Interviewer: The target is a bacterial AsnC family transcriptional regulator.

Its sequence: MNNIDTQILRVLNEPKFRARTIGGIAKELGITRRIIVHRLQRSKALNQQVKIYPFRSKTGDVMIISRERFDKTATIKERFVDAFATKRAEIK

The starting minibinder, our first template: DDIEEEQIEEALKEMAKALKKEKNPIAKKRMKEFMKGFKKVSGDEEFLDLLENYLKKIKAAGLNSKLARFVVSFLKGHPDFLSEEQKEFLQ

Here is the predicted structure of the unmutated complex.
């Protein structure tokens, strides 16, 4: 897992937000959305640590959550929504 | 309608698509009731009650909807949520 992946995880584990949009992660790290999408598509280590959150942001954007936080804190309803999604939003 | 305009939950969009395809009027009614409860319920116990009540009503009507099959599959994949009585109900 490279330095960018570690910084993505750091942002996702901040207690202020349960989940983050790709744009929100990009803004906080001072890098482009494209770099984050690339890491999410290419890094198996990162994908073992994060997942797509089952709910969209208020603006309809895809949100990302750490797997540890999801596994420890997700309600049954959140898990149902996660399983119900038949088409995962592409990370772009 | 406000339900159709809600852009926060992907699952409600998929349920609305399935609702449009459902031909049986009893199954449509039970799906609409499920969707209303789905929007309101946030607690784990209440959500399990929602799922169980939906399955009981569909089974009582002698129906087998796509949503009912999904709910059964979901619950069977998470037996840790279930009491022994609920496990027996699902068989």
């Amino acid at each position: 897992m490279n330095n960018i992946d570690t910084q993505i995880l750091r942002v996702l584990n901040e207690p202020k937000f349960r989940a983050r949009t790709i744009g929100g992660i990009a803004k906080e790290l001072g890098i482009t959305r494209r770099i984050i999408v690339h890491r999410l598509q290419r890094s198996k280590a990162l994908n073992q640590q994060v997942k797509i959150y089952p709910f969209r942001s208020k603006t309809g954007d895809v949100m990302i959550i750490s797997r540890e936080r999801f596994d420890k804190t997700a309600t049954i309803k959140e898990r149902f929504v996660d399983a119900f999604a038949t088409k995962r939003a592409e990370i772009k | 309608d406000d339900i159709e305009e809600e852009q926060i939950e992907e699952a409600l969009k998929e349920m609305a698509k399935a609702l449009k395809k459902e031909k049986n009027p009893i199954a449509k009614k039970r799906m609409k009731e499920f969707m209303k409860g789905f929007k309101k319920v946030s607690g784990d116990e209440e959500f399990l009650d929602l799922l169980e009540n939906y399955l009981k009503k569909i089974k009582a009507a002698g129906l087998n909807s796509k949503l009912a099959r999904f709910v059964v599959s979901f619950l069977k994949g998470h037996p840790d949520f279930l009491s022994e009585e609920q496990k027996e109900f699902l068989q």

Designer: All structures and outcomes here are computed predictions, not experimental measurements.

Interviewer: Binder Phe74, in helix 4, touches the target's Ile76, Arg79, Phe80 and Ala83. Does Phe74Trp make the binder stick better?

Designer: No, predicted binding stays roughly where it was, so the template stands. Tryptophan keeps those partners except Ala83, while binder Phe34 loses target Phe80. A larger ring seems to fit without adding anything.

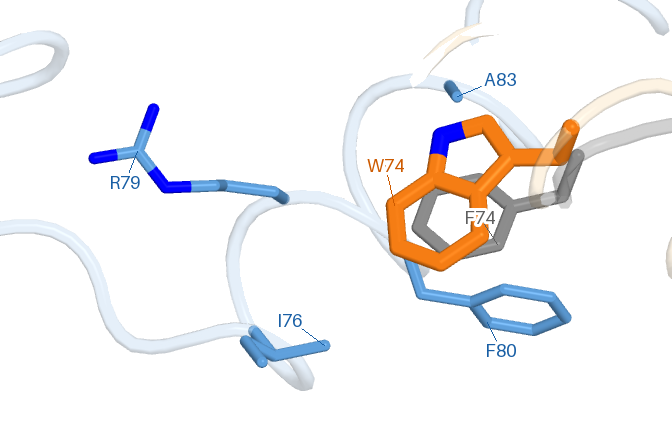
Phe74Trp beside target Ile76, Arg79, Phe80 and Ala83, with the old side chain gray, the new one orange and target residues blue. The close-ups each come from a single predicted structure, whose polar contacts are dashed; only those that persist from model to model count as bonds in the text.

Interviewer: Binder Phe81, in a loop, rests against target Ile76 and Arg79. Does Phe81Met impair binding?

Designer: No, predicted binding is left intact, and the template is unchanged. Methionine reaches only Ile76, suggesting that the ring's contact with Arg79 is dispensable.

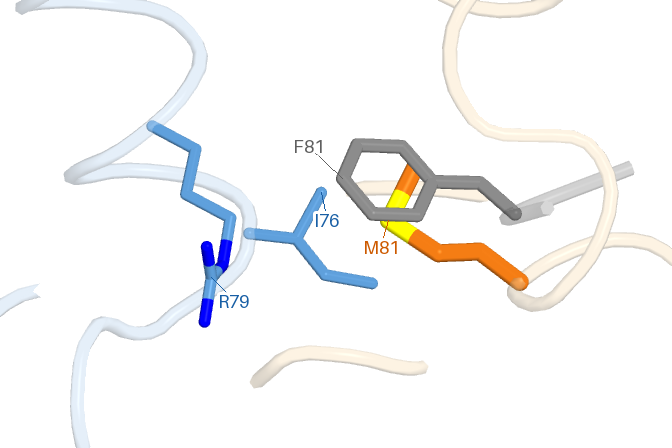
Phe81Met with target Ile76 and Arg79.

Interviewer: Binder Ala11, in helix 1, touches target Phe84. Do Ala11Leu and Phe81Leu together strengthen, weaken or preserve binding?

Designer: They preserve it, by this estimate, and neither is kept. Leu11 reaches target Phe80, Val81 and Phe84, and binder Glu14 gains a salt bridge with target Arg88. But binder Met15 loses Phe84 and Leu81 touches only Ile76, so gains and losses may cancel.

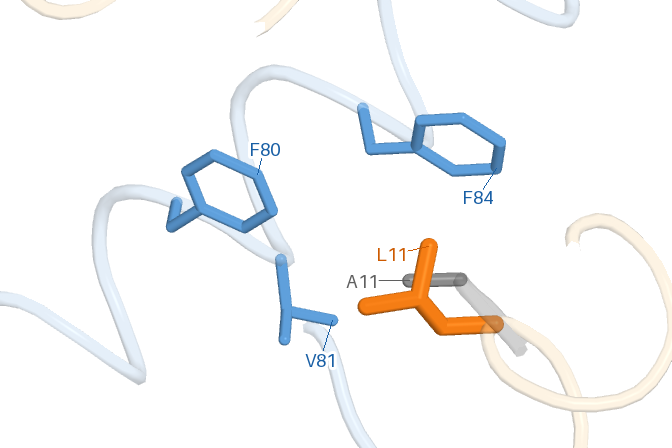
Ala11Leu with target Phe80, Val81 and Phe84.

Interviewer: Consider Leu48Tyr, Phe70Tyr and Phe74Arg. Binder Leu48, in helix 3, touches target Ile76, while Phe70, beside Phe74 in helix 4, meets target Phe80, Ala83 and Phe84. Do they raise, lower or preserve binding?

Designer: They lower predicted binding sharply and are dropped. No reliable bound arrangement emerges. Hydroxyls and a charge probably suit this greasy patch poorly, especially with target Arg79 already positive, but no single change can be blamed.

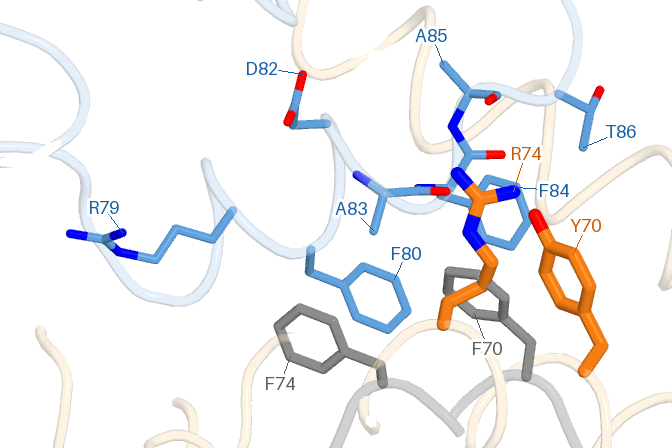
Phe74Arg and Phe70Tyr laid onto the template's pose, near target Arg79, Phe80, Ala83 and Phe84.

Interviewer: Binder Leu51, in helix 3, touches target Phe80. Does a variant with Leu51Tyr, Ala11Lys and Leu48Ile hold on more tightly?

Designer: Seemingly not; its predicted grip loosens, so we keep the template. Tyr51 and Ile48 retain the old partners, but Lys11 trades target Phe84 for Val81 and the binder shifts. Binder Asp44 loses target Thr75, while Gln7 hydrogen-bonds to the backbone of target Arg56 and Met15 reaches target Phe80. The larger, more polar residues may disturb the fit.

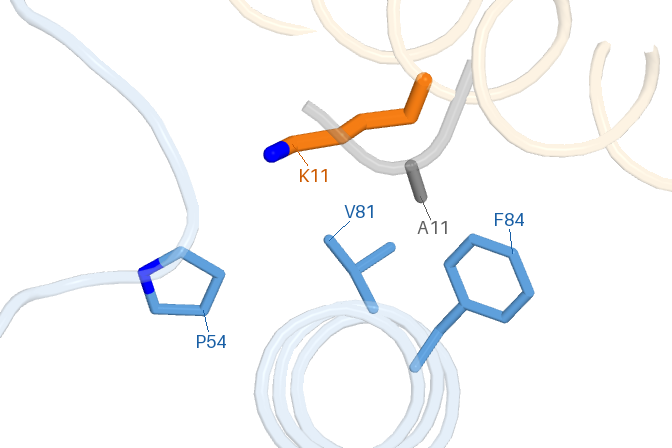
Ala11Lys with target Pro54, Val81 and Phe84.

Interviewer: Binder Glu14, in helix 1, lies against target Phe84. Does Glu14Asp, with Leu51Pro and Phe74Glu at those hydrophobic contacts, make the binder stick better?

Designer: No, predicted binding is far worse, and the variant is discarded. It has no dependable placement on the target. Proline may break helix 3, and glutamate puts a charge where a ring covered nonpolar surface, though their effects cannot be separated.

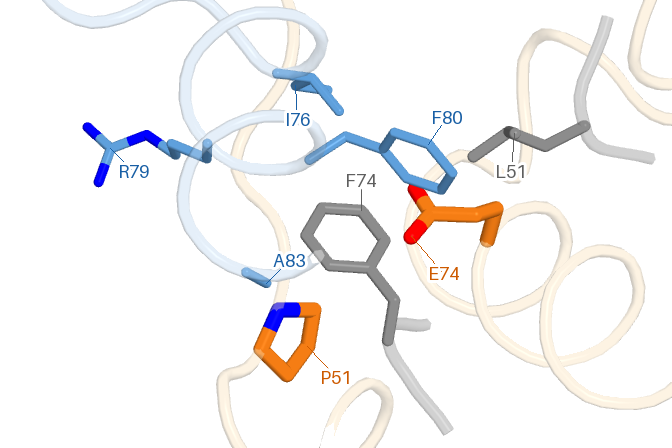
Phe74Glu and Leu51Pro laid onto the template's pose, with target Ile76, Arg79, Phe80 and Ala83.

Interviewer: Binder Phe38, in helix 2, touches target Lys77, Phe80 and Val81, and has a backbone hydrogen bond to Lys77. Does Phe38Ile with Phe81Glu impair binding?

Designer: No, binding is predicted to stay intact, and the template remains. Ile38 keeps only the hydrogen bond, and Glu81 only Ile76. Binder Gln7 now touches target Lys58 and bonds to its backbone, and Glu14 pairs with target Arg88. These may compensate, or both rings may matter little.

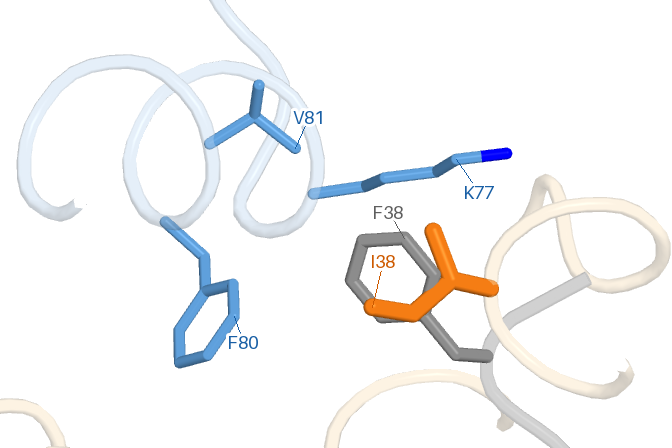
Phe38Ile with target Lys77, Phe80 and Val81.

Interviewer: Binder Glu10, in helix 1, has no stable target contact. Does Glu10Asp strengthen, weaken or preserve binding?

Designer: It strengthens it, by this estimate, and this variant becomes the template. Asp10 forms a salt bridge with target Arg56, although binder Phe74 loses target Ala83. The charge is the same, so the shorter, less flexible side chain probably positions it better.

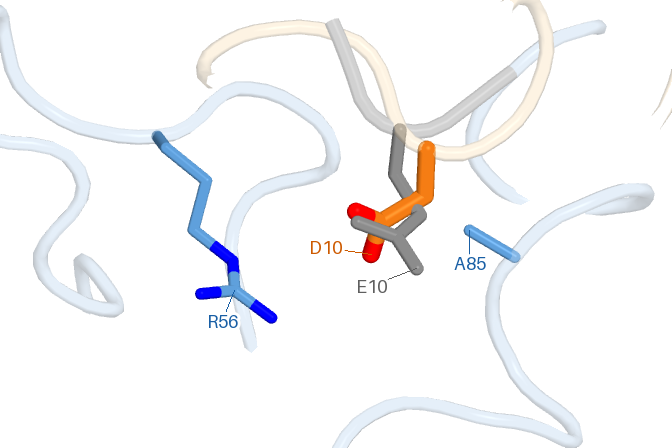
Glu10Asp with target Arg56 and Ala85.

Interviewer: Consider Glu4Asp and Leu48Met. Binder Glu4, in the N-terminal loop, now touches target Lys58, and Leu48 still meets Ile76. Do they raise, lower or preserve binding?

Designer: They preserve it in the prediction, and neither is carried forward. Both keep their partners, as similar chemistry would suggest. Binder Ile3 reaches target Met63 and Phe74 regains Ala83, without evident benefit.

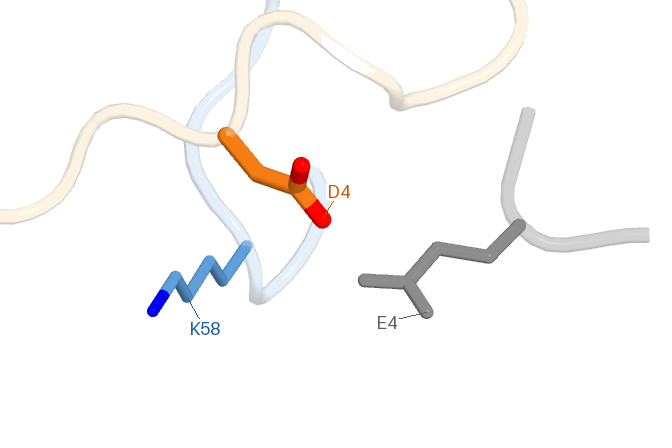
Glu4Asp beside target Lys58, with the old binder laid onto the new pose.

Interviewer: Back to binder Phe38, against target Lys77, Phe80 and Val81. Does the Phe38Leu variant hold on more tightly?

Designer: Seemingly not; its predicted grip stays similar, and the template stays too. Leucine keeps just the backbone hydrogen bond, so the ring looks optional. The binder shifts, with Gln7 bonding to the backbone of target Lys58. Binder Glu6 touches target Phe55 but comes near the like charge of target Glu78.

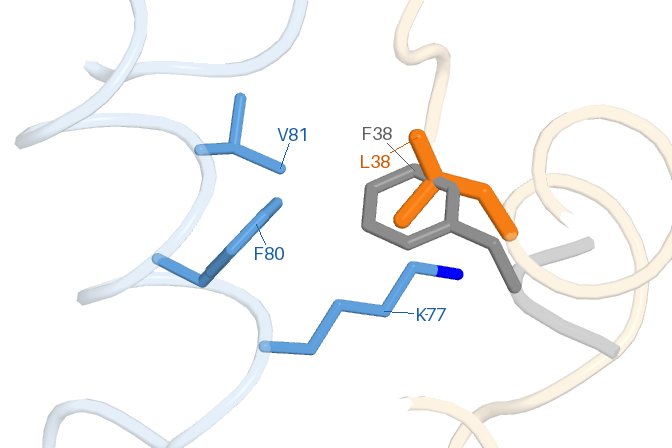
Phe38Leu with target Lys77, Phe80 and Val81.

Interviewer: In the template's N-terminal loop, Ile3 and Glu6 lack consistent partners, and Ile8 touches target Phe55. Do Ile3Val, Glu6Ala and Ile8Pro make the binder stick better?

Designer: Yes, they improve predicted binding, giving a new template. Val3 nestles against target Arg18, Tyr53 and Met63, Ala6 against Phe55, and Pro8 against Phe55 and Val81. Binder Asp1 hydrogen-bonds to target Thr21, and Gln7 pairs backbone to backbone with target Arg56. Smaller side chains and a rigid proline may let the loop lie closer, but the credit belongs to the set.

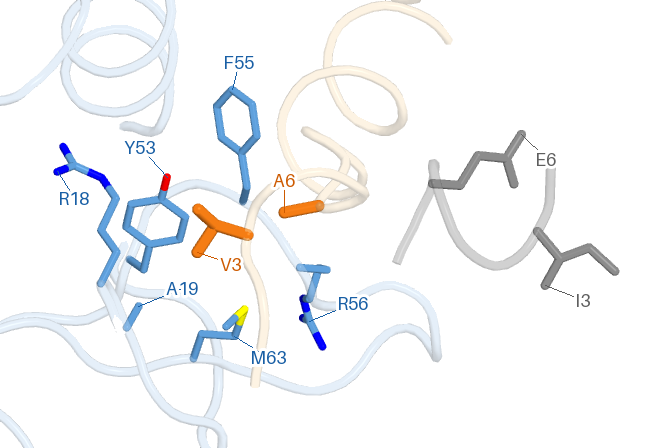
Ile3Val and Glu6Ala near target Arg18, Tyr53, Phe55 and Met63, with the old binder laid onto the new pose.

Interviewer: Take that Pro8, against target Phe55 and Val81, and Phe38, against Lys77, Phe80 and Val81. Does Pro8Val with Phe38Tyr impair binding?

Designer: Yes, predicted binding is impaired, so neither is adopted. Val8 only grazes target Arg56, binder Ala6 loses Phe55, and Gln7 loses its backbone pairing. Tyr38 keeps its contacts except Phe80. Proline may have been shaping the loop, though the tyrosine could also contribute.

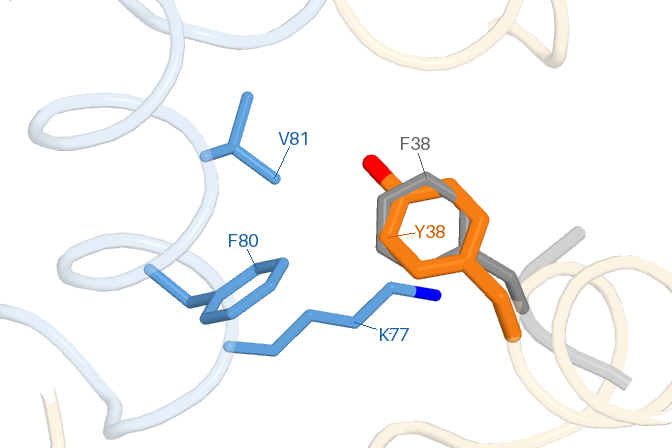
Phe38Tyr with target Lys77, Phe80 and Val81.

Interviewer: Binder Glu14 still rests on target Phe84, and Phe38 has the same partners. Does Glu14Lys with Phe38Leu strengthen, weaken or preserve binding?

Designer: The pair strengthens it, by this estimate, and joins the template. Lys14 stays against Phe84 and adds a hydrogen bond to its backbone, plausibly because its amine can donate to a carbonyl as glutamate cannot. Leu38 keeps only its bond to Lys77. Phe38Leu alone was neutral earlier, which points toward the lysine, but that was on a different template.

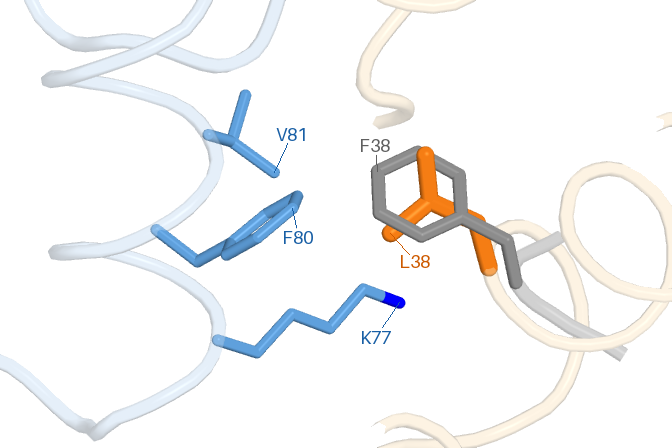
Phe38Leu with target Lys77, Phe80 and Val81.

Interviewer: Consider Glu9Lys and Phe74Trp. Binder Glu9, in helix 1, touches target Arg56, and Phe74 touches Ile76, Arg79 and Phe80. Do they raise, lower or preserve binding?

Designer: They are predicted to preserve it, and the template stands. Both keep their partners, while binder Phe81 loses target Arg79. Tolerating a charge reversal suggests that position 9 meets Arg56 mainly through its carbon chain.

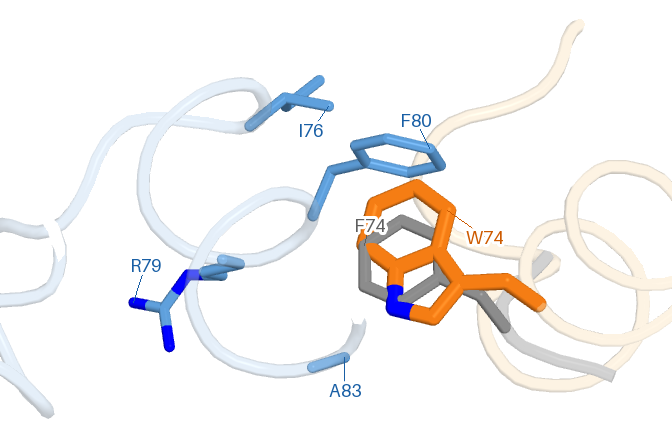
Phe74Trp with target Ile76, Arg79, Phe80 and Ala83.

Interviewer: Binder Asp10 pairs with target Arg56, and Leu67, in helix 4, just brushes target Phe84. Does a variant with Asp10Ser, Leu67Pro and Phe74Met hold on more tightly?

Designer: Seemingly not; its predicted grip loosens drastically, and it is set aside. No convincing complex is modelled. Serine cannot form the salt bridge, proline may distort helix 4, and methionine removes an aromatic ring. Any of these could contribute.

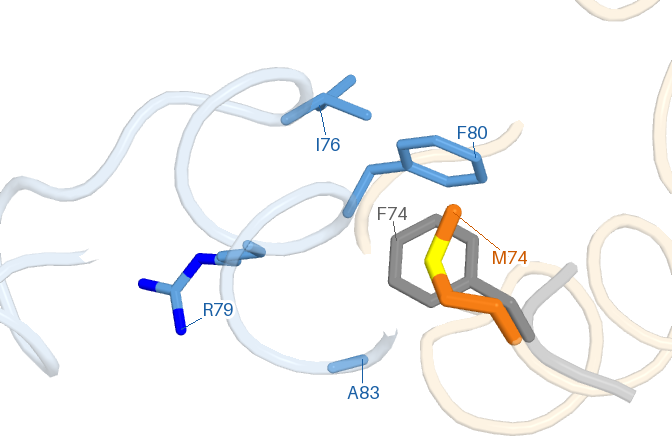
Phe74Met with target Ile76, Arg79, Phe80 and Ala83.

Interviewer: Binder Phe34, in helix 2, touches target Phe80, and Phe47, in helix 3, touches Ile76, Lys77 and Phe80. Do Phe34Arg and Phe47Leu make the binder stick better?

Designer: No, they make predicted binding much worse, so the template is retained. The binder's position becomes uncertain. Adding a charge and shrinking a side chain probably spoils the hydrophobic cradle around Phe80, though neither change is seen alone.

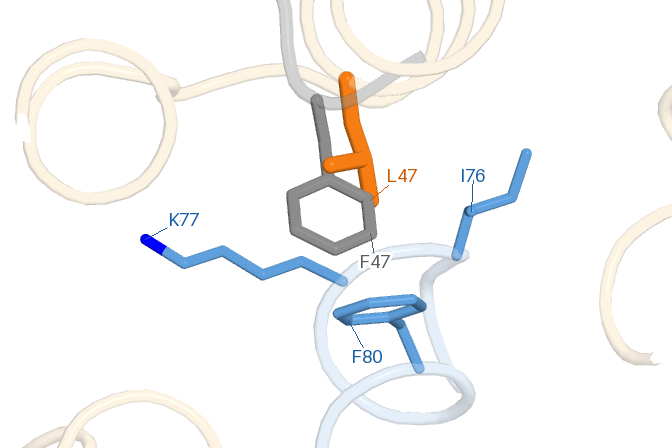
Phe47Leu with target Ile76, Lys77 and Phe80.

Interviewer: Binder Ala6 sits against target Phe55. Does Ala6Leu impair binding?

Designer: Yes, binding is predicted to suffer, and alanine stays. Leucine touches more of the target, namely Tyr53, Phe55, Ser57 and Met63, but binder Val3 loses Tyr53. The extra bulk may displace its neighbor, so added contacts need not mean a better fit.

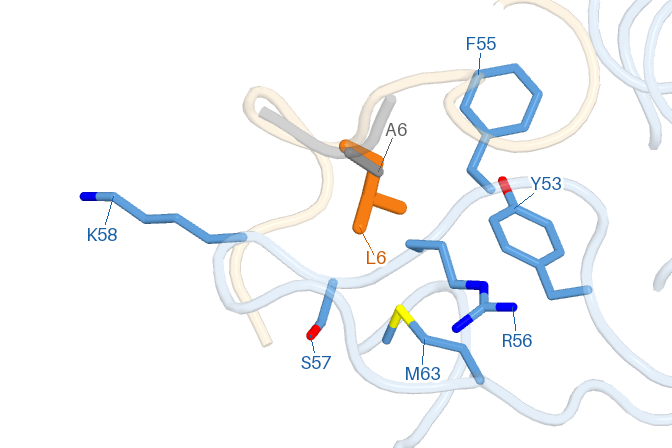
Ala6Leu with target Tyr53, Phe55, Arg56, Ser57, Lys58 and Met63.

Interviewer: Which design is best overall?

Designer: The template carrying Ile3Val, Glu6Ala, Ile8Pro, Glu10Asp, Glu14Lys and Phe38Leu. It is predicted to bind far better than the start, with a confidently modelled interface.

Its sequence: DDVEEAQPEDALKKMAKALKKEKNPIAKKRMKEFMKGLKKVSGDEEFLDLLENYLKKIKAAGLNSKLARFVVSFLKGHPDFLSEEQKEFLQ

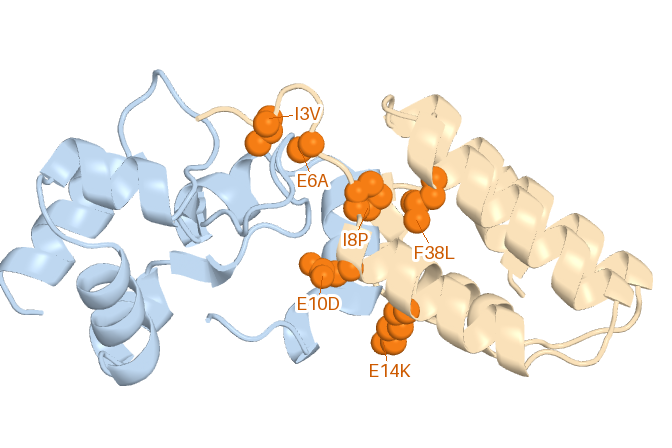
The final complex, target pale blue and binder pale orange, with side chains that differ from the start as orange spheres.

Interviewer: What does this target want from a binder?

Designer: The predictions favor a hydrophobic cradle for the target's Ile76, Phe80 and Phe84, built from binder Phe34, Phe47, Leu48, Leu51, Phe70, Val71 and Phe74, with Ala11 and Met15 alongside. Position 74 accepts either large aromatic, and position 48 accepts methionine, whereas positions 38 and 81 can do without rings. Binder residues 38, 41 and 44 anchor the edge through backbone-involving hydrogen bonds with target Lys77 and Ile76.

They also favor a compact N-terminal loop, with Val3, a small Ala6 and Pro8 along target Tyr53 and Phe55, and the Gln7 backbone paired with target Arg56. Nearby, binder Asp1 and Glu5 form salt bridges with target Arg20 and Lys58. Position 10 prefers a short acid for Arg56, and lysine seems to suit position 14, bonding to the backbone of Phe84.

They argue against extra bulk at position 6 and, from combined changes only, against losing Pro8, placing charges in the cradle or putting proline within helices 3 and 4.